Designing a minibinder against a Rhizobium IS110 family transposase

The target is an IS110 family transposase from Rhizobium, possibly a single domain of it: MQGKVSFEEDAMPVVYAGVDVSKEWLDVHLHPLGESRRFSNDKTGIRQLKRLLARHRPKSIVMEATGKFHRPAHRSLWLDGFAVAVIDPLRARMFARACGYLAKTDRLDARFLALLAESLRPPAD

The starting design is an 80-residue minibinder: SLERELKMSKEEREQRLKNIKEIIQDLSAALDETETATAKEIEEIMKRLIKKYPEVFKGNGGPFLEMLREYKKKAEEKEQ

This is the structural model for those sequences.
Amino acid sequence: MQGKVSFEEDAMPVVYAGVDVSKEWLDVHLHPLGESRRFSNDKTGIRQLKRLLARHRPKSIVMEATGKFHRPAHRSLWLDGFAVAVIDPLRARMFARACGYLAKTDRLDARFLALLAESLRPPAD
Amino acid sequence: SLERELKMSKEEREQRLKNIKEIIQDLSAALDETETATAKEIEEIMKRLIKKYPEVFKGNGGPFLEMLREYKKKAEEKEQ
């Protein structure tokens, strides 16, 4: 019997990103890679976010609408051609609750937003 | 969720993620269907979801079901 060691990492997985935006921060999660990063919510942090996303080339990026705080990052990603979509927070929370995802705050973390990106693959907007 | 992941085997974690994706996709499709559905069709969508995911809609899925009921009420108003 030959060994069955397979390199799942040999096939580069399709990457999906969630971006959780607050007044001060951009929290990013890359699924299924498991990588999380935090950048400032300003020109410098947005540039760093774009560099990370350009490196991993996620097929879909989901961002939760957070009043006005998401708009600079959303616009910058959209103008640069990233596949970014903004999801309604009420709908996102209903998905999370139905899945048994234990989010106790008003804002979902970037990890669940990345799962939404994978599951829904919403068109860029 | 980290604590749950630490107690689960790799296979159990993969199945949980697969279940999460399925639920998200079914709920999203249900929302899309309701945009052009009659009140009767929305009721059937709700019954199908409850039948497929009974434990979800007994628990934390209640708000989603209430949202579908709101769509049903809007459809009833249009049908008058």

Every structure and every effect on binding described here is predicted by computer, not measured.

The first variant puts valine in place of the binder's Lys21, methionine in place of Phe64 and leucine in place of Met67. It is a poorer predicted binder than the starting design, which remains the running best. Lys21, on helix 2, lies against the target's Ser119 and forms a salt bridge with Glu118, whereas the short, uncharged valine only grazes them. On helix 4, both new side chains rest on the target's Met94. The lost charge pair is a plausible cause, though the mutations are not tested separately.

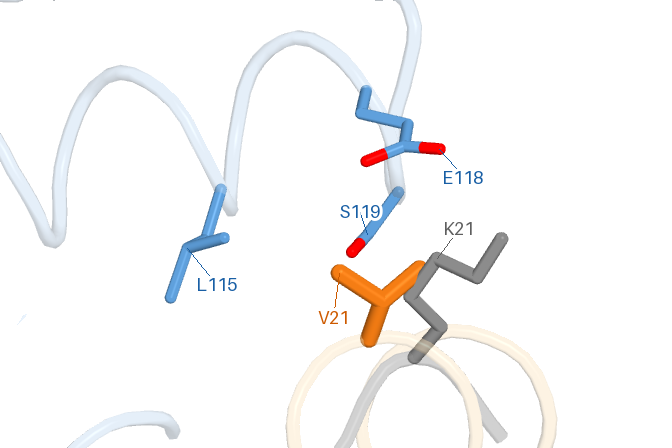
Valine in place of Lys21 beside the target's Leu115, Glu118 and Ser119, with the old side chain gray, the new one orange and target residues blue. Only one of the repeated predictions is pictured each time, with dashes for its possible hydrogen bonds; the description keeps to bonds found in a majority of the models.

Next come three mutations on helix 2: glutamate in place of Arg16, lysine in place of Ile23 and proline in place of Ser28. Computed binding goes down sharply, and no reliable complex is predicted. In the running best, Arg16 brushes the target's Gly100, Ile23 lies on Cys99 and Ser28 on Phe95. A charge on this nonpolar patch could be costly, as could a proline interrupting the helix's hydrogen bonds.

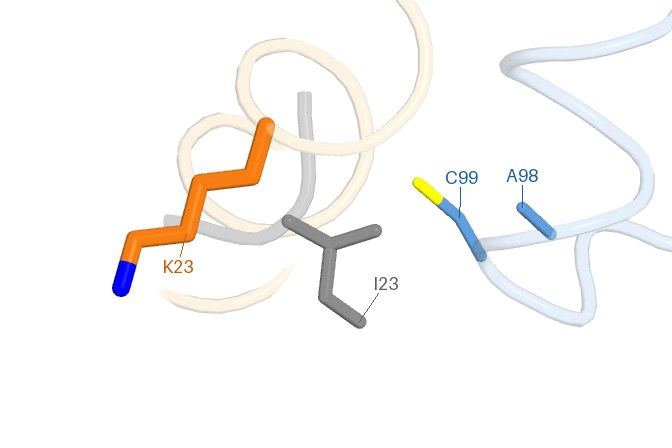
Lysine in place of Ile23, laid onto the earlier design's pose, near the target's Ala98 and Cys99.

With leucine in place of Ile24 and aspartate in place of Tyr71, the design is strongly disfavored by the calculation and has no dependable pose. Ile24 sits on helix 2, in a largely hydrophobic pocket formed by the target's Cys99, Phe112, Leu116, Ser119 and Leu120. Tyr71, on helix 4, makes no lasting target contact, so any harm from the aspartate may come through the binder's own fold.

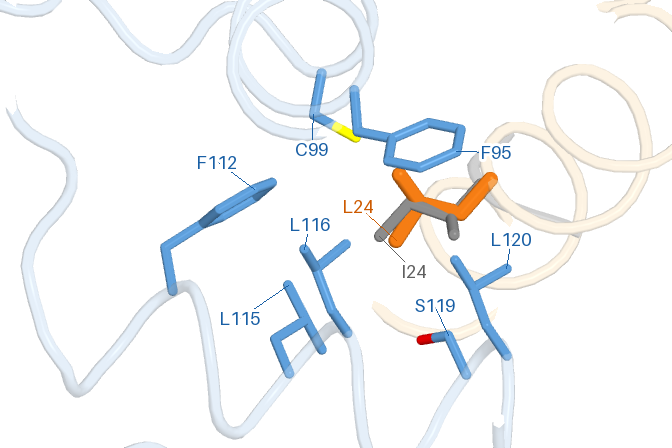
Leucine in place of Ile24 among the target's Phe95, Cys99, Phe112, Leu115, Leu116, Ser119 and Leu120.

Another variant combines glutamine in place of Glu5, valine in place of Ile20 and leucine in place of Ile24. It underperforms the running best in silico. Position 5, on helix 1, has no steady contact either way, and Val20 keeps the isoleucine's contact with the target's Cys99. Leu24 reaches Phe95 and Leu115 but gives up Leu120, while the hydrogen bond to the target's Ser119 backbone passes from the binder's Gln25 to Ser28. Leucine branches farther from the backbone than isoleucine and may seat the helix differently.

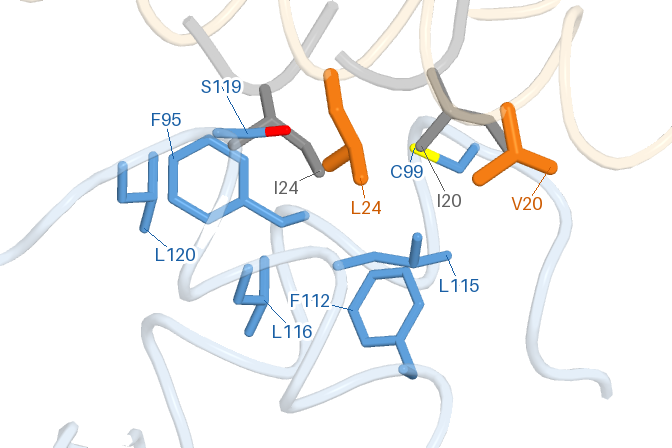
Leucine in place of Ile24 and valine in place of Ile20, with the target's Phe95, Cys99, Phe112, Leu115, Leu116, Ser119 and Leu120.

Tyrosine in place of Ile24, on its own, gives a far poorer predicted binder that cannot be placed on the target with confidence. The pocket lined by the target's Phe112, Leu116 and Leu120 probably has no room for a rigid ring tipped with a polar hydroxyl.

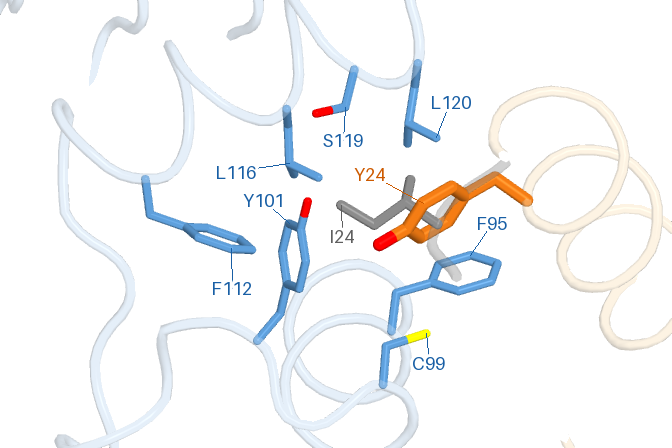
Tyrosine in place of Ile24, with the target's Phe95, Cys99, Tyr101, Phe112, Leu116, Ser119 and Leu120.

When methionine goes in place of Gln25 and lysine in place of Tyr71, computed binding goes down. Met25 still touches the target's Ser119 but lacks the amide that hydrogen-bonds to its backbone, which may explain the decline. Lys71 makes no steady target contact. Elsewhere, the binder's Ile24 gains the target's Phe95, and its Asn60 leaves Arg97.

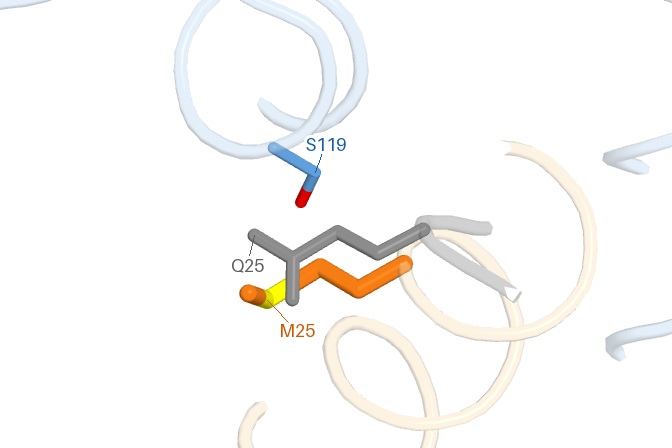
Methionine in place of Gln25 beside the target's Ser119.

Phenylalanine in place of Leu2, together with serine in place of Val56, is favored by the calculation, and this variant becomes the running best. Leu2, on helix 1, has no steady partner, but the phenylalanine rests against the target's Arg111, as aromatic rings often do with arginine. In the binder's loop, Ser56 keeps the valine's contact with the target's Ala98 and adds a hydrogen bond to its backbone. Either mutation could be responsible. Other contacts shift too: the binder's Ile23, Ile24 and Pro63 gain Ala98, Phe95 and Arg97 respectively, while Leu31 draws back from Arg91 and Asn60 from Arg97.

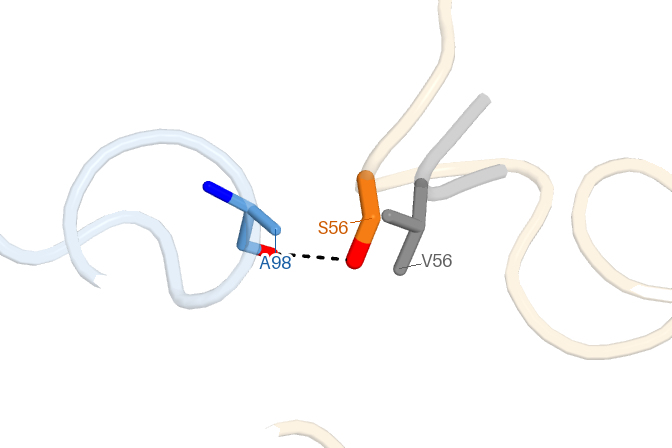
Serine in place of Val56 beside the target's Ala98.

Methionine in place of Leu68 outperforms the running best in silico and is carried forward. Neither side chain at this helix 4 position has a lasting contact with the target, so the contacts do not explain the gain. The flexible methionine may fit better within the binder itself.

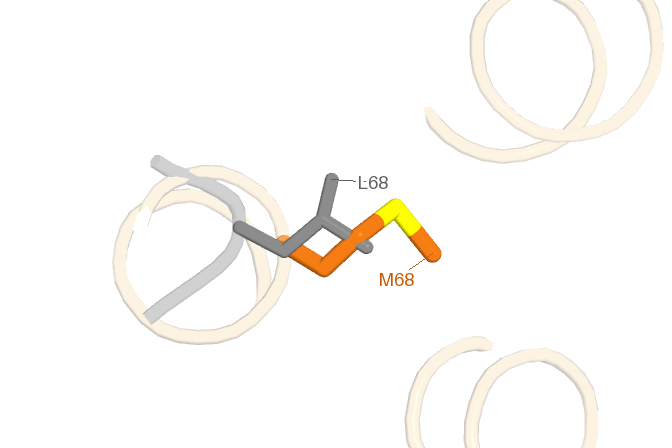
Methionine in place of Leu68, with no target residue close enough to be drawn.

The next variant has arginine in place of Gln25, phenylalanine in place of Leu31 and tyrosine in place of Met67. It is a much poorer predicted binder, with no trustworthy pose. In the running best, Gln25 hydrogen-bonds to the target's Ser119, Leu31 on helix 2 just reaches Arg91, and Met67 lies on Met94. All three replacements are bulkier, but the loss cannot be assigned to any one.

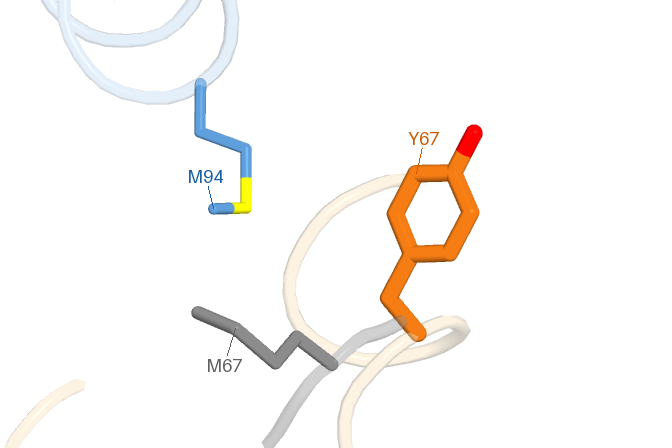
Tyrosine in place of Met67, laid onto the earlier design's pose, beside the target's Met94.

Arginine in place of Gln25 and tyrosine in place of Met67 are then joined by glutamate in place of Lys74. Computed binding goes down steeply, and the pose is again uncertain. Lys74, on helix 4, has no steady target contact. Both variants containing Arg25 fare badly, perhaps because the long, charged side chain disturbs the hydrogen bond to the target's Ser119, but both also contain Tyr67.

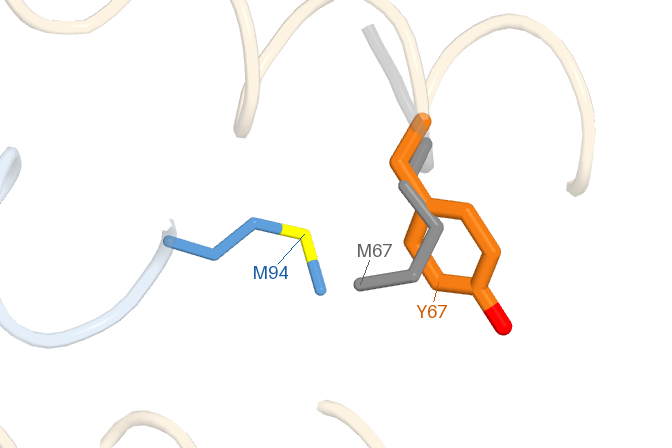
Tyrosine in place of Met67, overlaid on the earlier design's pose, with the target's Met94.

Leucine in place of Phe57, paired with tyrosine in place of Met67, is disfavored by the calculation. Tyr67 lies on the target's Met94 as the methionine does, so the ring can be accommodated. In the loop, Phe57 presses against the target's Ala98, while the smaller leucine hardly reaches it. That thinner contact is a likely contributor.

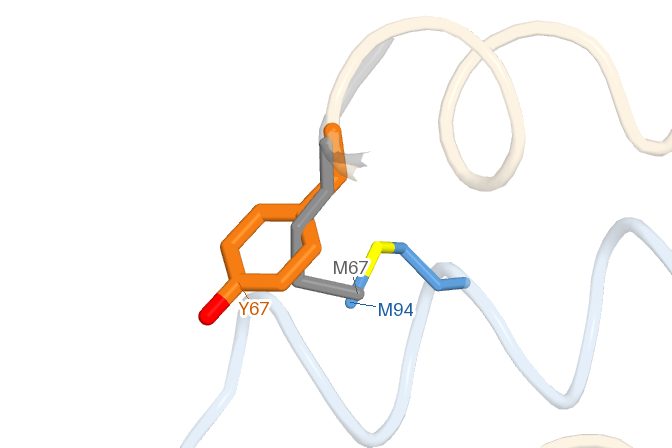
Tyrosine in place of Met67 beside the target's Met94.

A variant with arginine in place of Ser1, leucine in place of Ile24 and glutamine in place of Ser56 underperforms in silico by a wide margin. The binder's first residue has no steady target contact either way. Leu24 again exchanges the target's Leu120 for Leu115, and Gln25 again loses its hydrogen bond to Ser119. The longer Gln56 gives up the hydrogen bond to Ala98 and only skims that residue, while the binder's Ile20 leaves Leu115 and Ile23 leaves Ala98. Loosening both the helix and the loop could account for so large a drop.

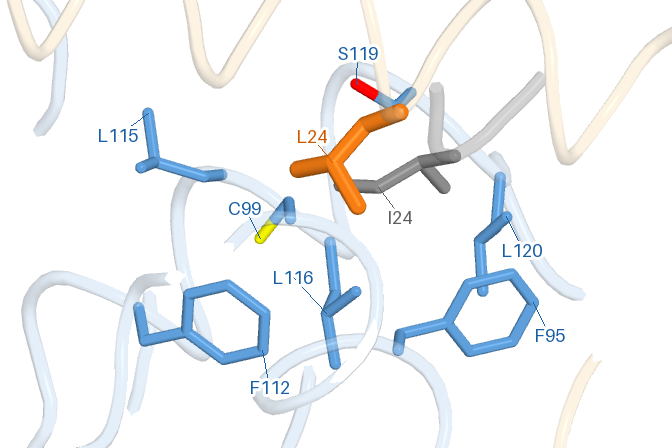
Leucine in place of Ile24, surrounded by the target's Phe95, Cys99, Phe112, Leu115, Leu116, Ser119 and Leu120.

Tyrosine in place of Arg16, phenylalanine in place of Ser56 and valine in place of Phe64 make a far poorer predicted binder, without a settled pose. In the running best, Arg16 and Ser56 hydrogen-bond to the backbone of the target's Gly100 and Ala98 respectively, and Phe64 lightly touches Met94. The new rings may disrupt both bonds, and the small valine may leave a gap beside helix 4.

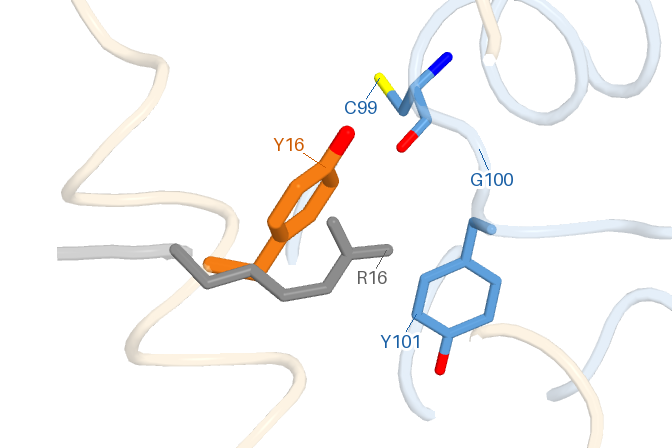
Tyrosine in place of Arg16, laid onto the earlier design's pose, near the target's Cys99, Gly100 and Tyr101.

Phenylalanine in place of Leu31 and tyrosine in place of Met67, with nothing else changed, are heavily disfavored by the calculation. No convincing complex emerges, so there are no new contacts to compare with the old ones at the target's Arg91 and Met94. Evidently, this pair can upset the prediction without Arg25.

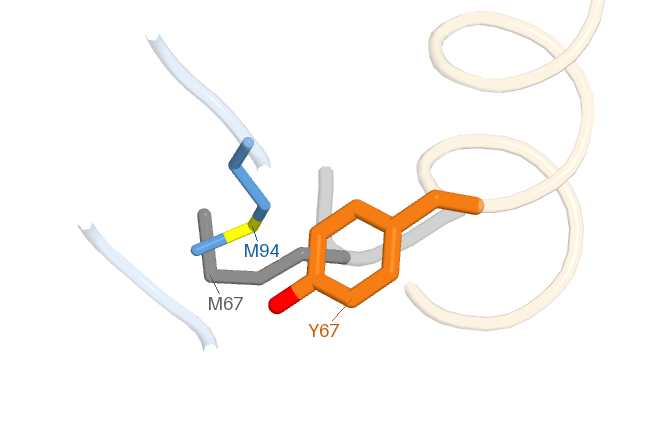
Tyrosine in place of Met67, superimposed on the earlier design's pose, next to the target's Met94.

Phenylalanine in place of Leu31 and tyrosine in place of Met67 return, now with arginine in place of Lys78. Computed binding goes up, and all three mutations enter the running best. Where Leu31 only grazes the target's Arg91, the broad ring of Phe31 covers Arg91, Met94 and Phe95, and Tyr67 also rests on Met94. Aromatic rings suit such methionine and arginine surfaces. Yet only Arg78, on helix 4, separates this variant from the preceding one, and it has no steady target contact. The contacts do not explain the reversal, so the rings cannot simply take the credit.

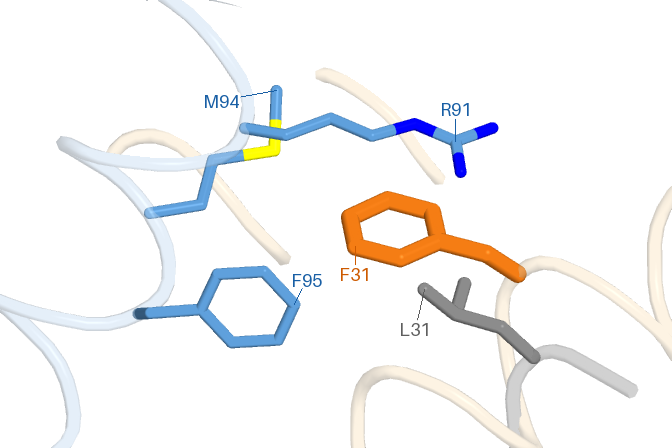
Phenylalanine in place of Leu31, with the target's Arg91, Met94 and Phe95.

Leucine in place of Phe57, this time alone, is a much poorer predicted binder than the new running best. As before, the leucine scarcely touches the target's Ala98. The phenylalanine ring seems to supply the reach needed to cover this small side chain, and it may also brace the loop.

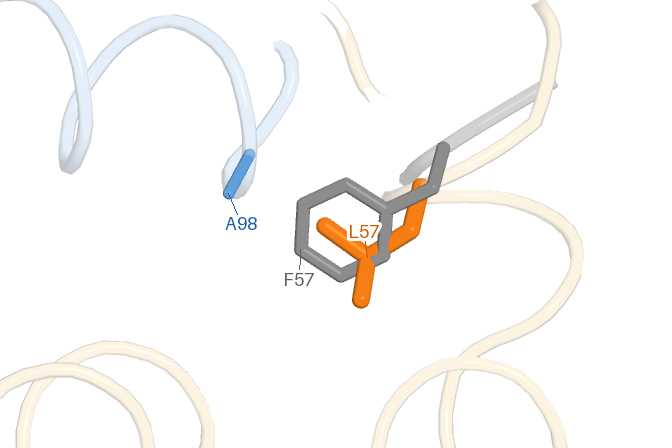
Leucine in place of Phe57 beside the target's Ala98.

With glutamate in place of Pro63, computed binding goes down markedly and no reliable pose remains. Pro63, on helix 4, nestles against the target's Met94 and Arg97. Although glutamate might be expected to pair with the arginine, the result suggests that proline's compact nonpolar ring, or its hold on the backbone, matters more.

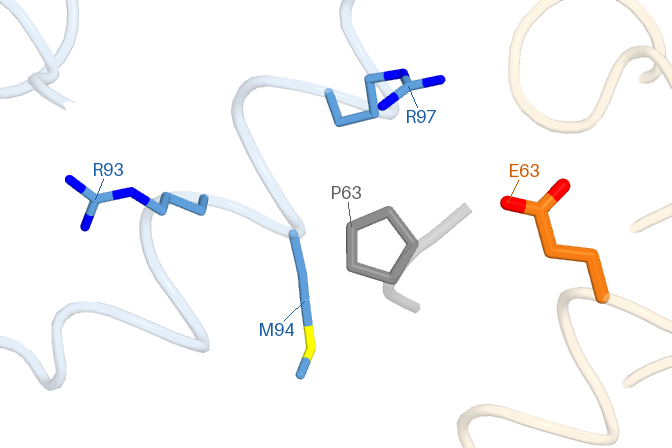
Glutamate in place of Pro63, laid onto the earlier design's pose, near the target's Arg93, Met94 and Arg97.

The overall best design carries Phe2, Phe31, Ser56, Tyr67, Met68 and Arg78. It is a far better predicted binder than the starting design, and its interface is modelled with confidence.

Its sequence is: SFERELKMSKEEREQRLKNIKEIIQDLSAAFDETETATAKEIEEIMKRLIKKYPESFKGNGGPFLEYMREYKKKAEEREQ

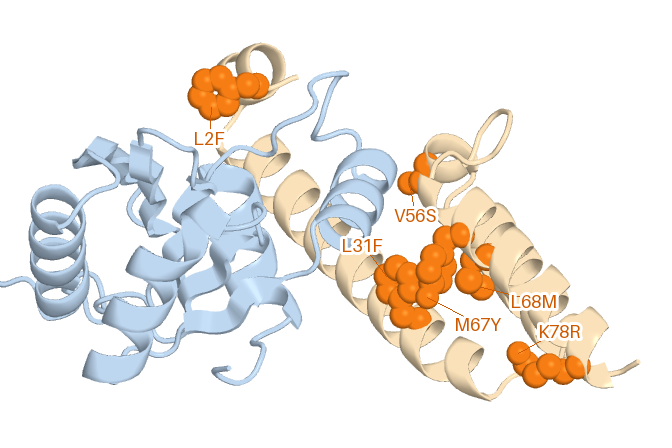
The whole final complex, with the target pale blue, the binder pale orange and the side chains that differ from the start as orange spheres.

The predictions favor a mostly hydrophobic interface built around the binder's Ile24, which fits among the target's Phe95, Cys99, Phe112, Leu116, Ser119 and Leu120. Around it, the binder's Leu17, Ile20, Ile23 and Leu27 spread over Leu115, Cys99, Ala98 and Phe95. The target's Met94 is covered by the binder's Phe31, Pro63, Phe64 and Tyr67, although the rings at 31 and 67 are favored only together with Arg78. The target's Ala98 is best served by a large ring at binder position 57 and a small hydrogen-bonding side chain at 56.

The favored polar contacts mainly reach the target's backbone: Ser56 to Ala98, Gln25 to Ser119 and, in the final design, Arg16 to Cys99. There the target's Arg111 forms a salt bridge with the binder's Glu5, and its contact with Phe2 is no longer evident.

The calculations argue most directly against tyrosine at binder position 24, leucine at 57 and glutamate at 63. Leucine at 24, replacements for Arg16, Lys21 or Gln25, lysine at 23, proline at 28 and larger residues at 56 also appear only in disfavored variants, but always alongside other mutations, so those warnings are less certain.